The surface this binder must hold sets two demands at once. Its middle is greasy, built from leucines, isoleucines, an alanine and a tryptophan, and wants oily side chains pressed against it. Its rim is crowded with lysines, whose positive charges favor acidic partners and repel basic ones. A binder has to satisfy both along the same pair of helices.

The target is a TerB family tellurite resistance protein from Maribacter sp., and the binder is a 72-residue minibinder. Every structure and outcome here is computed, not measured.

Target sequence: MENIKEKLHHNLGKLFYAVAMADKKIEVEEITVFKTEIRNRWGDPDVKQNELAVKGHHEIINVFTQLQAITAESDSCFNEFSEFYNEHKNLFSTDIKKRIWNTAQAIALSFAHKNKSELILLAKLKILLEK

Starting binder sequence: SEEIEELEEKMDKLFEKLKKLFDKVDEGWDKLIEEGEEEARKEIERVVGELEEVLEEIEELEAELAKLKAAQ

This is the structural model for those sequences.
Amino acid sequence: MENIKEKLHHNLGKLFYAVAMADKKIEVEEITVFKTEIRNRWGDPDVKQNELAVKGHHEIINVFTQLQAITAESDSCFNEFSEFYNEHKNLFSTDIKKRIWNTAQAIALSFAHKNKSELILLAKLKILLEK
Amino acid sequence: SEEIEELEEKMDKLFEKLKKLFDKVDEGWDKLIEEGEEEARKEIERVVGELEEVLEEIEELEAELAKLKAAQ
Repeated sequence: MENIKEKLHHNLGKLFYAVAMADKKIEVEEITVFKTEIRNRWGDPDVKQNELAVKGHHEIINVFTQLQAITAESDSCFNEFSEFYNEHKNLFSTDIKKRIWNTAQAIALSFAHKNKSELILLAKLKILLEK
Repeated sequence: SEEIEELEEKMDKLFEKLKKLFDKVDEGWDKLIEEGEEEARKEIERVVGELEEVLEEIEELEAELAKLKAAQ
């Protein structure tokens, strides 16, 4: 990772994996939903958007897949994102924070009919992003 | 047990409160962006503080429920 945009997308992969893995299980069908959400929100937009959000989907999905392959723990991945956030707060404009939140929410709602572990992680994320 | 049921019911209410607080923070940001009001900033800070308190309470109740269930 040789630039700050790629580091951001790398750490977003950790965050979104942590959300998806909050109840310690990811189904194959859920991976497809995840990739669709990431491409829609961090891919190639039809209109001009925040440069930090554009074309991030490859790195985000790649990191997610690597973490899934080793069955990385949700809490560890969230903590790594939290450390990156606290060290690089200047990257996290209101637009980027809103995009992150909307993405995390979509992942959590798509993966679970009702899942308390995902709601707890969403609360932690919301608190982090507002500090 | 009746005690476990009471704590589980309290837990469910706390999760419903979390969902409402998510909406309140989002609404506060919408108002701040559209109207630029200092009161909206204060409300966001207040609601985030409430989120922290609710999350702590959920974690405490989860620990208490685990102890009660292990004792049965």

In the starting model, the binder's first helix supplies Phe15, Leu18 and Phe22 to the greasy center around the target's Trp101, Leu119, Ile120, Leu122 and Ala123. Asp12 and Asp30 form salt bridges with the target's Lys116 and Lys98. The second helix adds Leu51, Leu55 and Ile58, plus Glu52, which pairs with the target's Lys131. This is the first working design.

## Trial 1: F22R/I33H

Tighter or looser predicted binding after F22R/I33H?

Result: Looser, and by a large predicted margin; the working design stays. Phe22 sits on the target's Trp101, Leu119, Leu122 and Ala123, while Ile33 has no steady contact. With Arg22 and His33, the model finds no placement it trusts. A likely reason is that Arg22 brings charge to a greasy pocket.

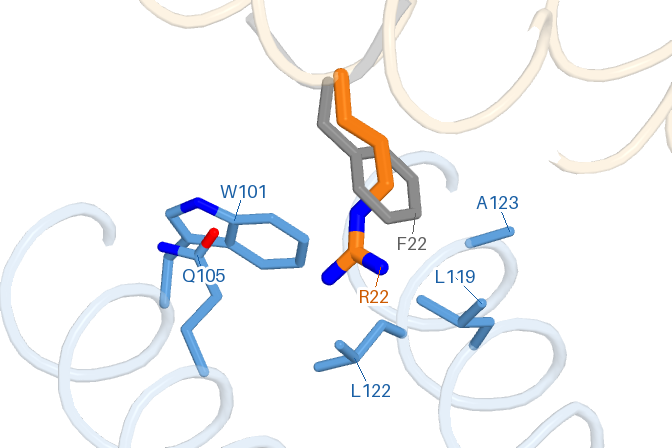
F22R laid onto the earlier design's pose, near the target's Trp101, Leu119, Leu122 and Ala123; old side chain gray, new one orange, target residues blue. Here and below, any dashes link polar atoms that lie close in one sampled model; the discussion ignores those that don't recur across predictions.

## Trial 2: D26Y/L55I

Is the D26Y/L55I variant a predicted improvement over the working design?

Result: No, it's a large step backward in the prediction, and the working design is unchanged. Asp26 hydrogen-bonds to the target's Trp101, and Leu55, on the second helix, lies against Ile120 and Lys124. The variant's pose is too uncertain to read new contacts from. Tyr26 is much bulkier than Asp, which may crowd the site, but L55I could also contribute.

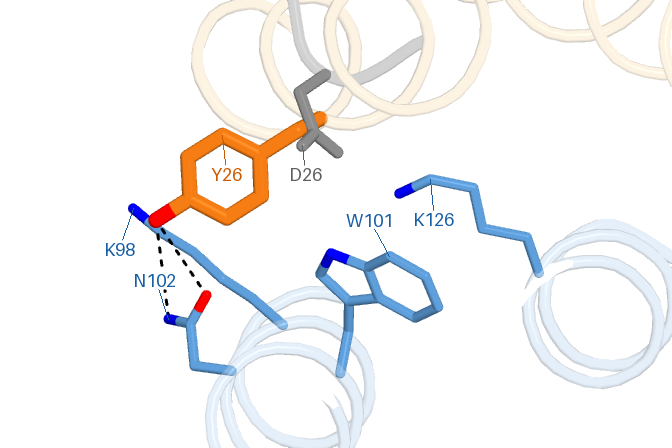
D26Y beside the target's Lys98, Trp101, Asn102 and Lys126.

## Trial 3: F15W/V25E

Would you be able to tell whether F15W/V25E damages the modelled interface?

Result: Yes, predicted binding suffers badly; neither mutation is kept. Phe15 covers the target's Lys116, Leu119 and Ile120, and Val25 rests on Lys126. The model loses confidence in where the binder sits. Trp15 is still greasy and aromatic, so its larger size is the likelier difficulty there. Glu25 might have been expected to suit a lysine, so its part is unclear.

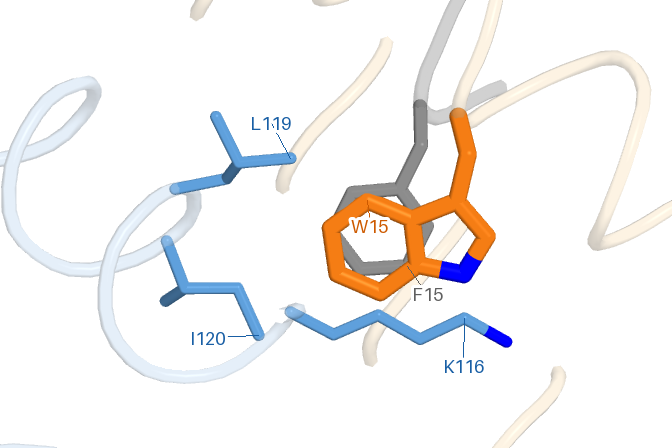
F15W beside the target's Lys116, Leu119 and Ile120.

## Trial 4: F15D/L55E

Tighter or looser predicted binding after F15D/L55E?

Result: Much looser, according to the prediction, so the working design stands. Phe15 and Leu55 reach the target's Ile120 from different helices; Phe15 also covers Lys116 and Leu119, and Leu55 touches Lys124. No dependable pose remains. Both replacements are acidic, and although lysines are near, the likely cost is losing greasy cover over Leu119 and Ile120.

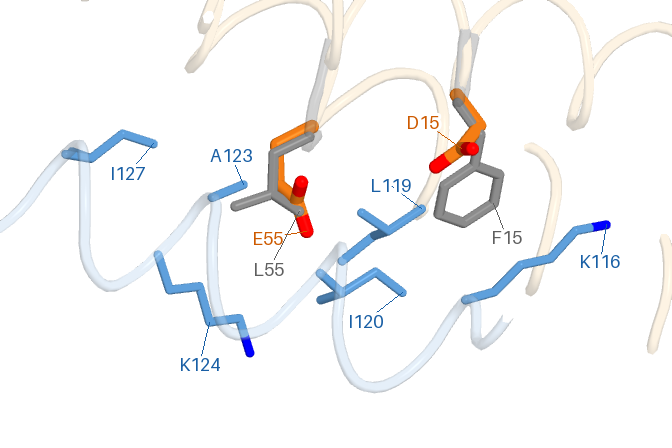
F15D and L55E laid onto the earlier design's pose, near the target's Lys116, Leu119, Ile120 and Lys124.

## Trial 5: D12R/F15S/L51V/E52S

Is the D12R/F15S/L51V/E52S variant a predicted improvement over the working design?

Result: No, the prediction puts it far behind, and nothing carries forward. Four contact positions change together. Asp12 and Glu52 give up salt bridges with the target's Lys116 and Lys131, Phe15 leaves its greasy patch, and Leu51 is trimmed where it meets Lys126 and Ile127. The resulting pose can't be relied on. Arg12 probably repels Lys116, though the blame can't be divided.

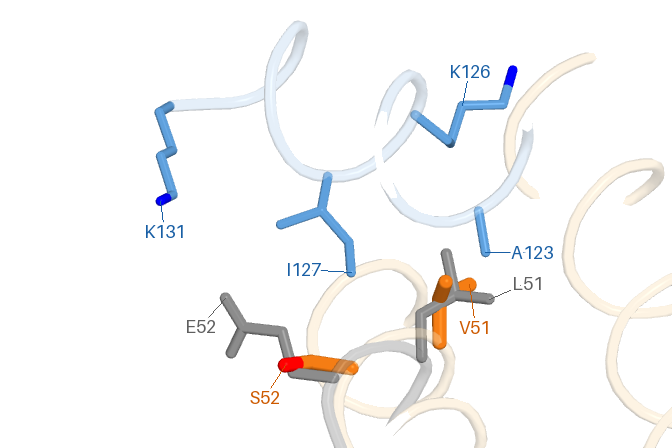
L51V and E52S beside the target's Ala123, Lys126, Ile127 and Lys131.

## Trial 6: K19E/D26N/E52R

Would you be able to tell whether K19E/D26N/E52R damages the modelled interface?

Result: It doesn't; binding is predicted to benefit, and all three mutations join the working design. Glu19 keeps Lys19's contact with the target's Leu119 and adds a salt bridge with Lys114. Asn26 holds the hydrogen bond to Trp101 and gains one to Lys126. Arg52 stays on Ile127 but loses the salt bridge with Lys131. Trp29 also spreads onto Lys98, Trp101 and Lys126. Acid facing Lys114 is a plausible help, but the three aren't separated.

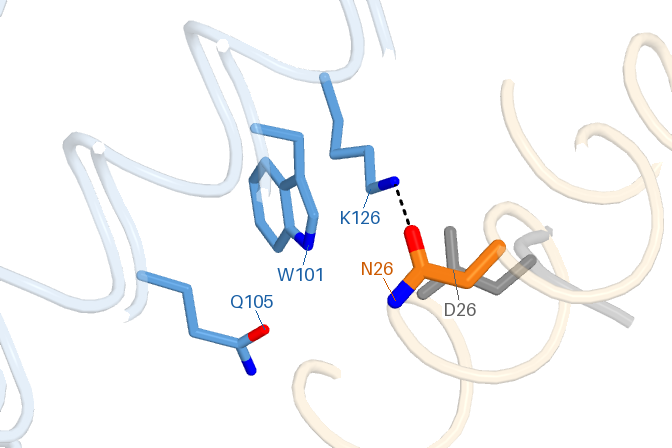
D26N beside the target's Trp101, Gln105 and Lys126.

## Trial 7: N26Y/E62N

Tighter or looser predicted binding after N26Y/E62N?

Result: Looser, by a clear predicted step, so Asn26 and Glu62 remain. Tyr26 stacks against the target's Trp101 and Asn102 and hydrogen-bonds to Asn102, but Asn26's hydrogen bonds to Trp101 and Lys126 disappear. Asn62 drops Glu62's faint touch on Ile120. The larger aromatic ring probably can't stand in for the compact polar group.

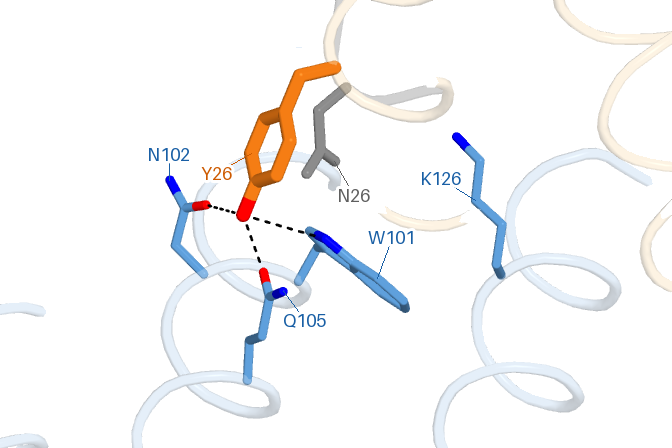
N26Y beside the target's Trp101, Asn102, Gln105 and Lys126.

## Trial 8: F22R/N26D/E59K

Is the F22R/N26D/E59K variant a predicted improvement over the working design?

Result: No, it falls far short in the prediction and is dropped. Phe22 now covers the target's Trp101, Leu122, Ala123 and Lys126, and Glu59 lightly brushes Lys124. The model can't place the variant with confidence. Asp26 only restores the starting residue, whereas Arg22 and Lys59 both bring positive charge toward lysines, a likely source of repulsion.

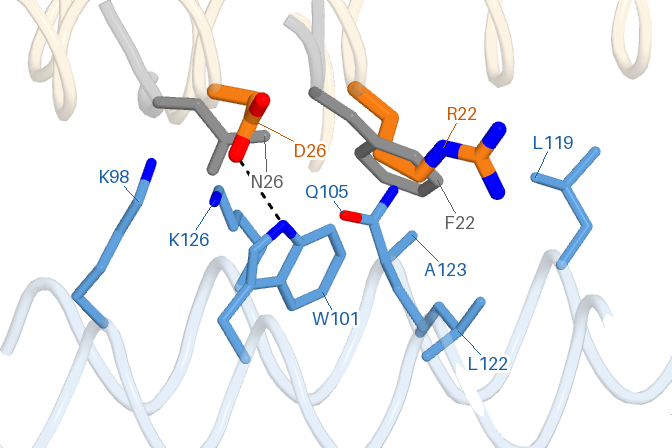
F22R and N26D beside the target's Trp101, Leu122, Ala123 and Lys126.

## Trial 9: F15Y/F22M/R52H/L55F

Would you be able to tell whether F15Y/F22M/R52H/L55F damages the modelled interface?

Result: Yes, severe damage is predicted, and the working design is retained. Phe15, Phe22 and Leu55 all serve the greasy center, and Arg52 rests on the target's Ile127. The new arrangement is left unresolved. These are milder swaps than a charge: Tyr15 adds a polar group, Met22 lacks an aromatic ring, and Phe55 is bulkier. Any of them may disturb the fit.

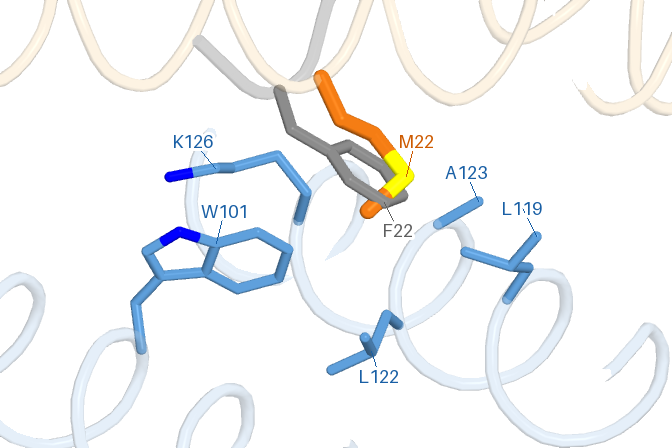
F22M beside the target's Trp101, Leu119, Leu122, Ala123 and Lys126.

## Trial 10: F22Y/L55I/E59Q/E62Q

Tighter or looser predicted binding after F22Y/L55I/E59Q/E62Q?

Result: Much looser in the prediction; none of the four is kept. This time the contacts can be compared. Tyr22 still meets the target's Trp101, Leu122 and Ala123, and Ile55 trades Ile120 for Ala123. Gln59 and Gln62 keep their light touches. Elsewhere, Asp30 loses its salt bridge with Lys98, Phe15 lets go of Leu119, and Arg52 comes near Lys131. That lost charge pairing probably matters, but no single mutation can be held responsible.

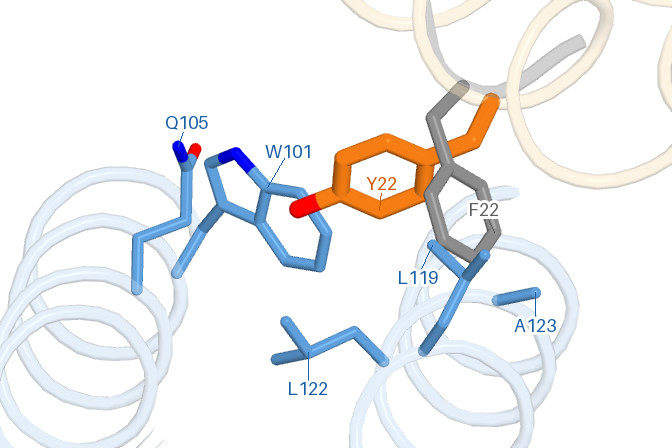
F22Y, with the old binder laid onto the new pose, near the target's Trp101, Leu119, Leu122 and Ala123.

## Trial 11: F15E/N26I/E62H

Is the F15E/N26I/E62H variant a predicted improvement over the working design?

Result: No, it is predicted to be far worse, and the working design holds its place. Phe15 loses its greasy character, and Asn26 loses the side chain that hydrogen-bonds to the target's Trp101 and Lys126. The model offers no reliable docking. Glu15 puts charge where oil is wanted and Ile26 puts oil where polarity serves, so both are likely mismatches.

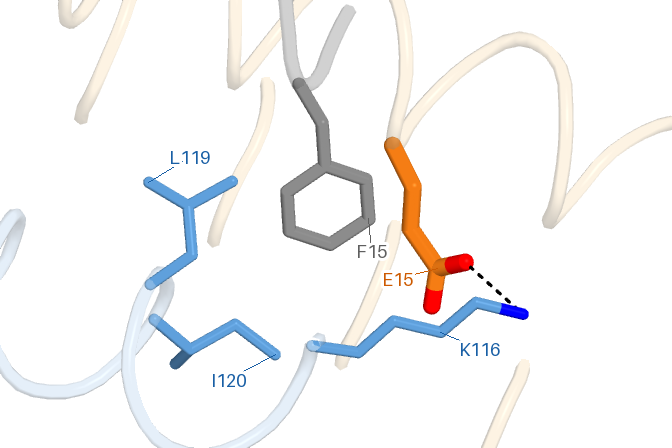
F15E beside the target's Lys116, Leu119 and Ile120.

## Trial 12: D23A/I33V/E60A

Would you be able to tell whether D23A/I33V/E60A damages the modelled interface?

Result: Yes, binding is predicted to weaken, plainly but not drastically, and the mutations are set aside. Ile33 now rests on the target's Thr94 and Lys98, and Val33 only grazes them. Residues 23 and 60 have no steady contact before or after. Valine's smaller side chain is the likeliest cause.

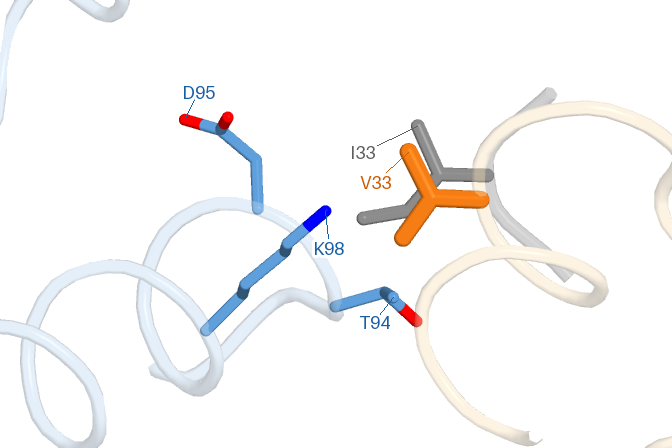
I33V beside the target's Thr94, Asp95 and Lys98.

## Trial 13: E19D/F22I/W29R/R52K

Tighter or looser predicted binding after E19D/F22I/W29R/R52K?

Result: Looser by a wide predicted margin, so the working design is untouched. Trp29 spans the target's Thr94, Lys97, Lys98, Trp101, Lys126, Leu129 and Glu130. Glu19 pairs with Lys114, and Phe22 fills the center. No trustworthy pose survives. Arg29 probably meets repulsion among those lysines, while Ile22 gives up an aromatic ring; their shares are unknown.

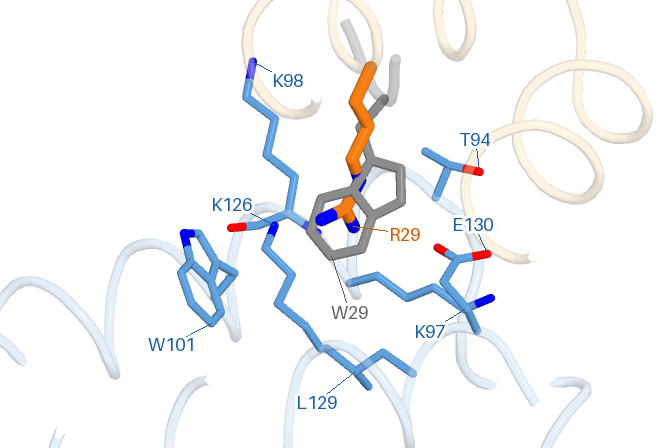
W29R laid onto the earlier design's pose, near the target's Lys97, Lys98, Trp101, Lys126 and Glu130.

## Trial 14: W29A/E39S

Is the W29A/E39S variant a predicted improvement over the working design?

Result: Yes, a predicted improvement, and both mutations carry forward. Ala29 gives up every contact Trp29 made, including the hydrogen bond to the target's Glu130. Residue 39 has no steady contact either way. The contacts therefore don't explain the gain. They do show that a broad footprint at position 29 isn't essential to the prediction.

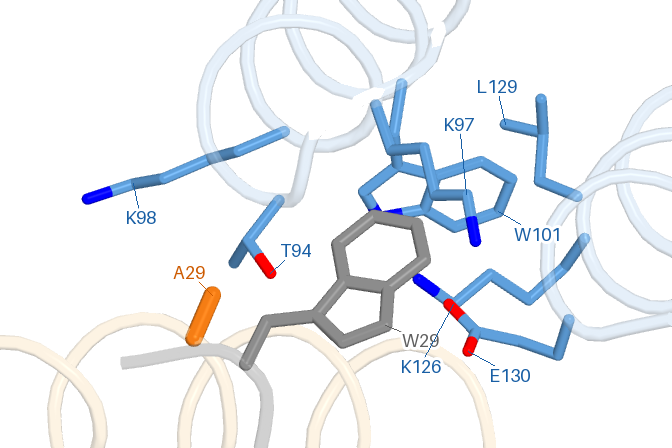
W29A beside the target's Thr94, Lys98, Trp101, Lys126 and Glu130.

## Trial 15: E6R/D23A/G28L/A29S

Would you be able to tell whether E6R/D23A/G28L/A29S damages the modelled interface?

Result: No damage is predicted; binding likely benefits, and all four mutations enter the working design. Residues 6, 23 and 28 make no steady contact before or after, and Ser29 only skims the target's Lys98 and Lys126. The notable change is at unmutated Glu34, which gains a salt bridge with Lys98. That opposite-charge pairing may help, but which mutation brings it about is unclear.

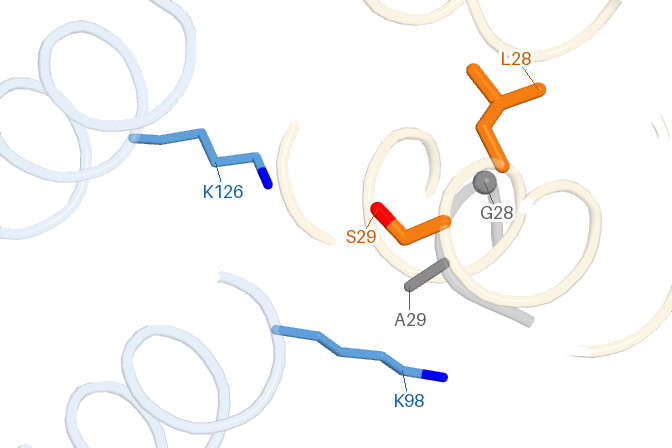
G28L and A29S beside the target's Lys98 and Lys126.

## Trial 16: K13R/E34D

Tighter or looser predicted binding after K13R/E34D?

Result: Neither, really; the prediction is about level, and the working design keeps Lys13 and Glu34. Asp34 preserves the salt bridge with the target's Lys98, and residue 13 has no steady contact in either form. Both mutations conserve charge, which probably accounts for the small effect.

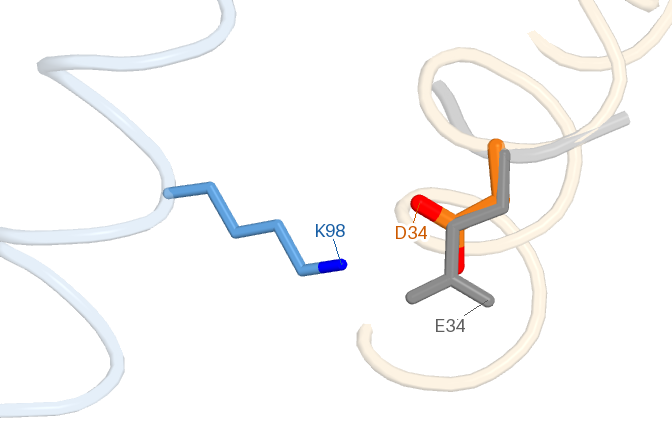
E34D beside the target's Lys98.

## Trial 17: F22Y/E62D

Is the F22Y/E62D variant a predicted improvement over the working design?

Result: No, it's a large predicted step backward, and neither mutation is adopted. Tyr22 holds the target's Trp101, Leu119 and Leu122 but loses Ala123. Asp62 no longer brushes Ile120, Val25 leaves Trp101, and Ile58 leaves Ile120. Tyrosine's added polar group likely suits this greasy spot poorly, though E62D may share the cost.

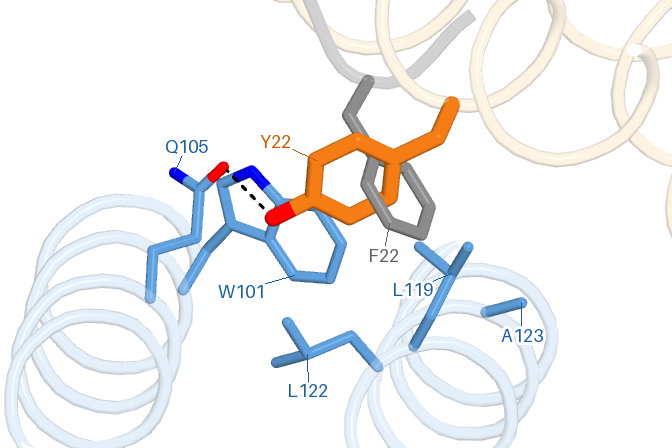
F22Y beside the target's Trp101, Leu119, Leu122 and Ala123.

## Trial 18: F15M/I33A/I44V/L55F

Would you be able to tell whether F15M/I33A/I44V/L55F damages the modelled interface?

Result: Yes, predicted binding suffers heavily, and the working design stays. Met15 keeps all of Phe15's target contacts, so the visible losses lie elsewhere. Ala33 barely reaches Lys98, Val44 leaves Glu130, and Phe55 swaps Ile120 for Ile127. Glu34 also loses its salt bridge with Lys98, and Val48 leaves Ile127. Shorter side chains at 33 and 44 probably give up useful cover.

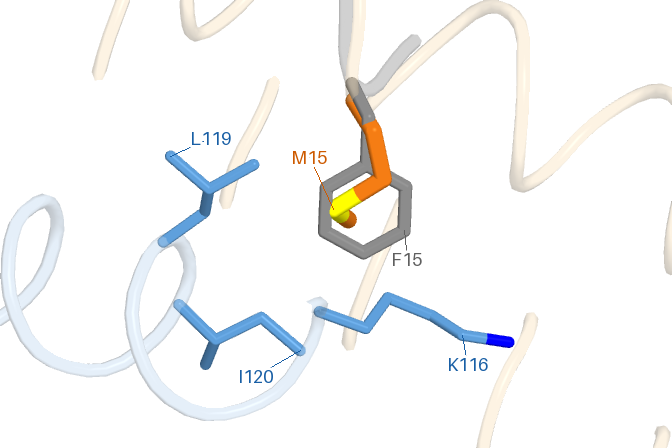
F15M beside the target's Lys116, Leu119 and Ile120.

## The final design

The best design is the one reached in Trial 15. It carries E6R, K19E, D23A, D26N, G28L, W29S, E39S and E52R relative to the start, and is predicted to be far better.

Final binder sequence: SEEIERLEEKMDKLFEKLEKLFAKVNELSDKLIEEGEESARKEIERVVGELREVLEEIEELEAELAKLKAAQ

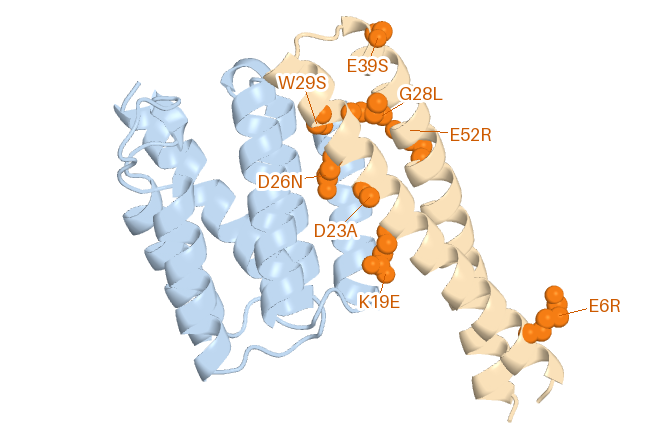
The whole final complex, target pale blue and binder pale orange, with side chains that differ from the start as orange spheres.

## What this target wants

The predictions favor a greasy core on the binder's first helix. Phe15 and Phe22 carry it, and every replacement tried at either position, whether charged, polar or merely reshaped, comes out far worse, though always alongside other mutations. Leu55 on the second helix shows the same pattern with Ile, Phe and Glu. Ile33 seems to need its full size over the target's Thr94 and Lys98.

Around that core, the predictions favor acids facing lysines: Asp12 toward Lys116, and Asp30 and Glu34 toward Lys98. At 34, Asp appears to serve as well as Glu. Position 26 suits a small polar residue, and Asn is the one in the final design; Tyr and Ile there accompany losses. Position 29 does not need a large side chain, as both Ala and Ser appear in improved designs.

What to avoid, then, is charge in the greasy center, extra positive charge close to the lysines, and trimming at the edges that still touch the target. Arg52 is a reminder to hold the charge rule loosely: it gives up a salt bridge, yet belongs to an improved set. Since most mutations were tried in groups, these remain leanings of the model, and real binding is untested.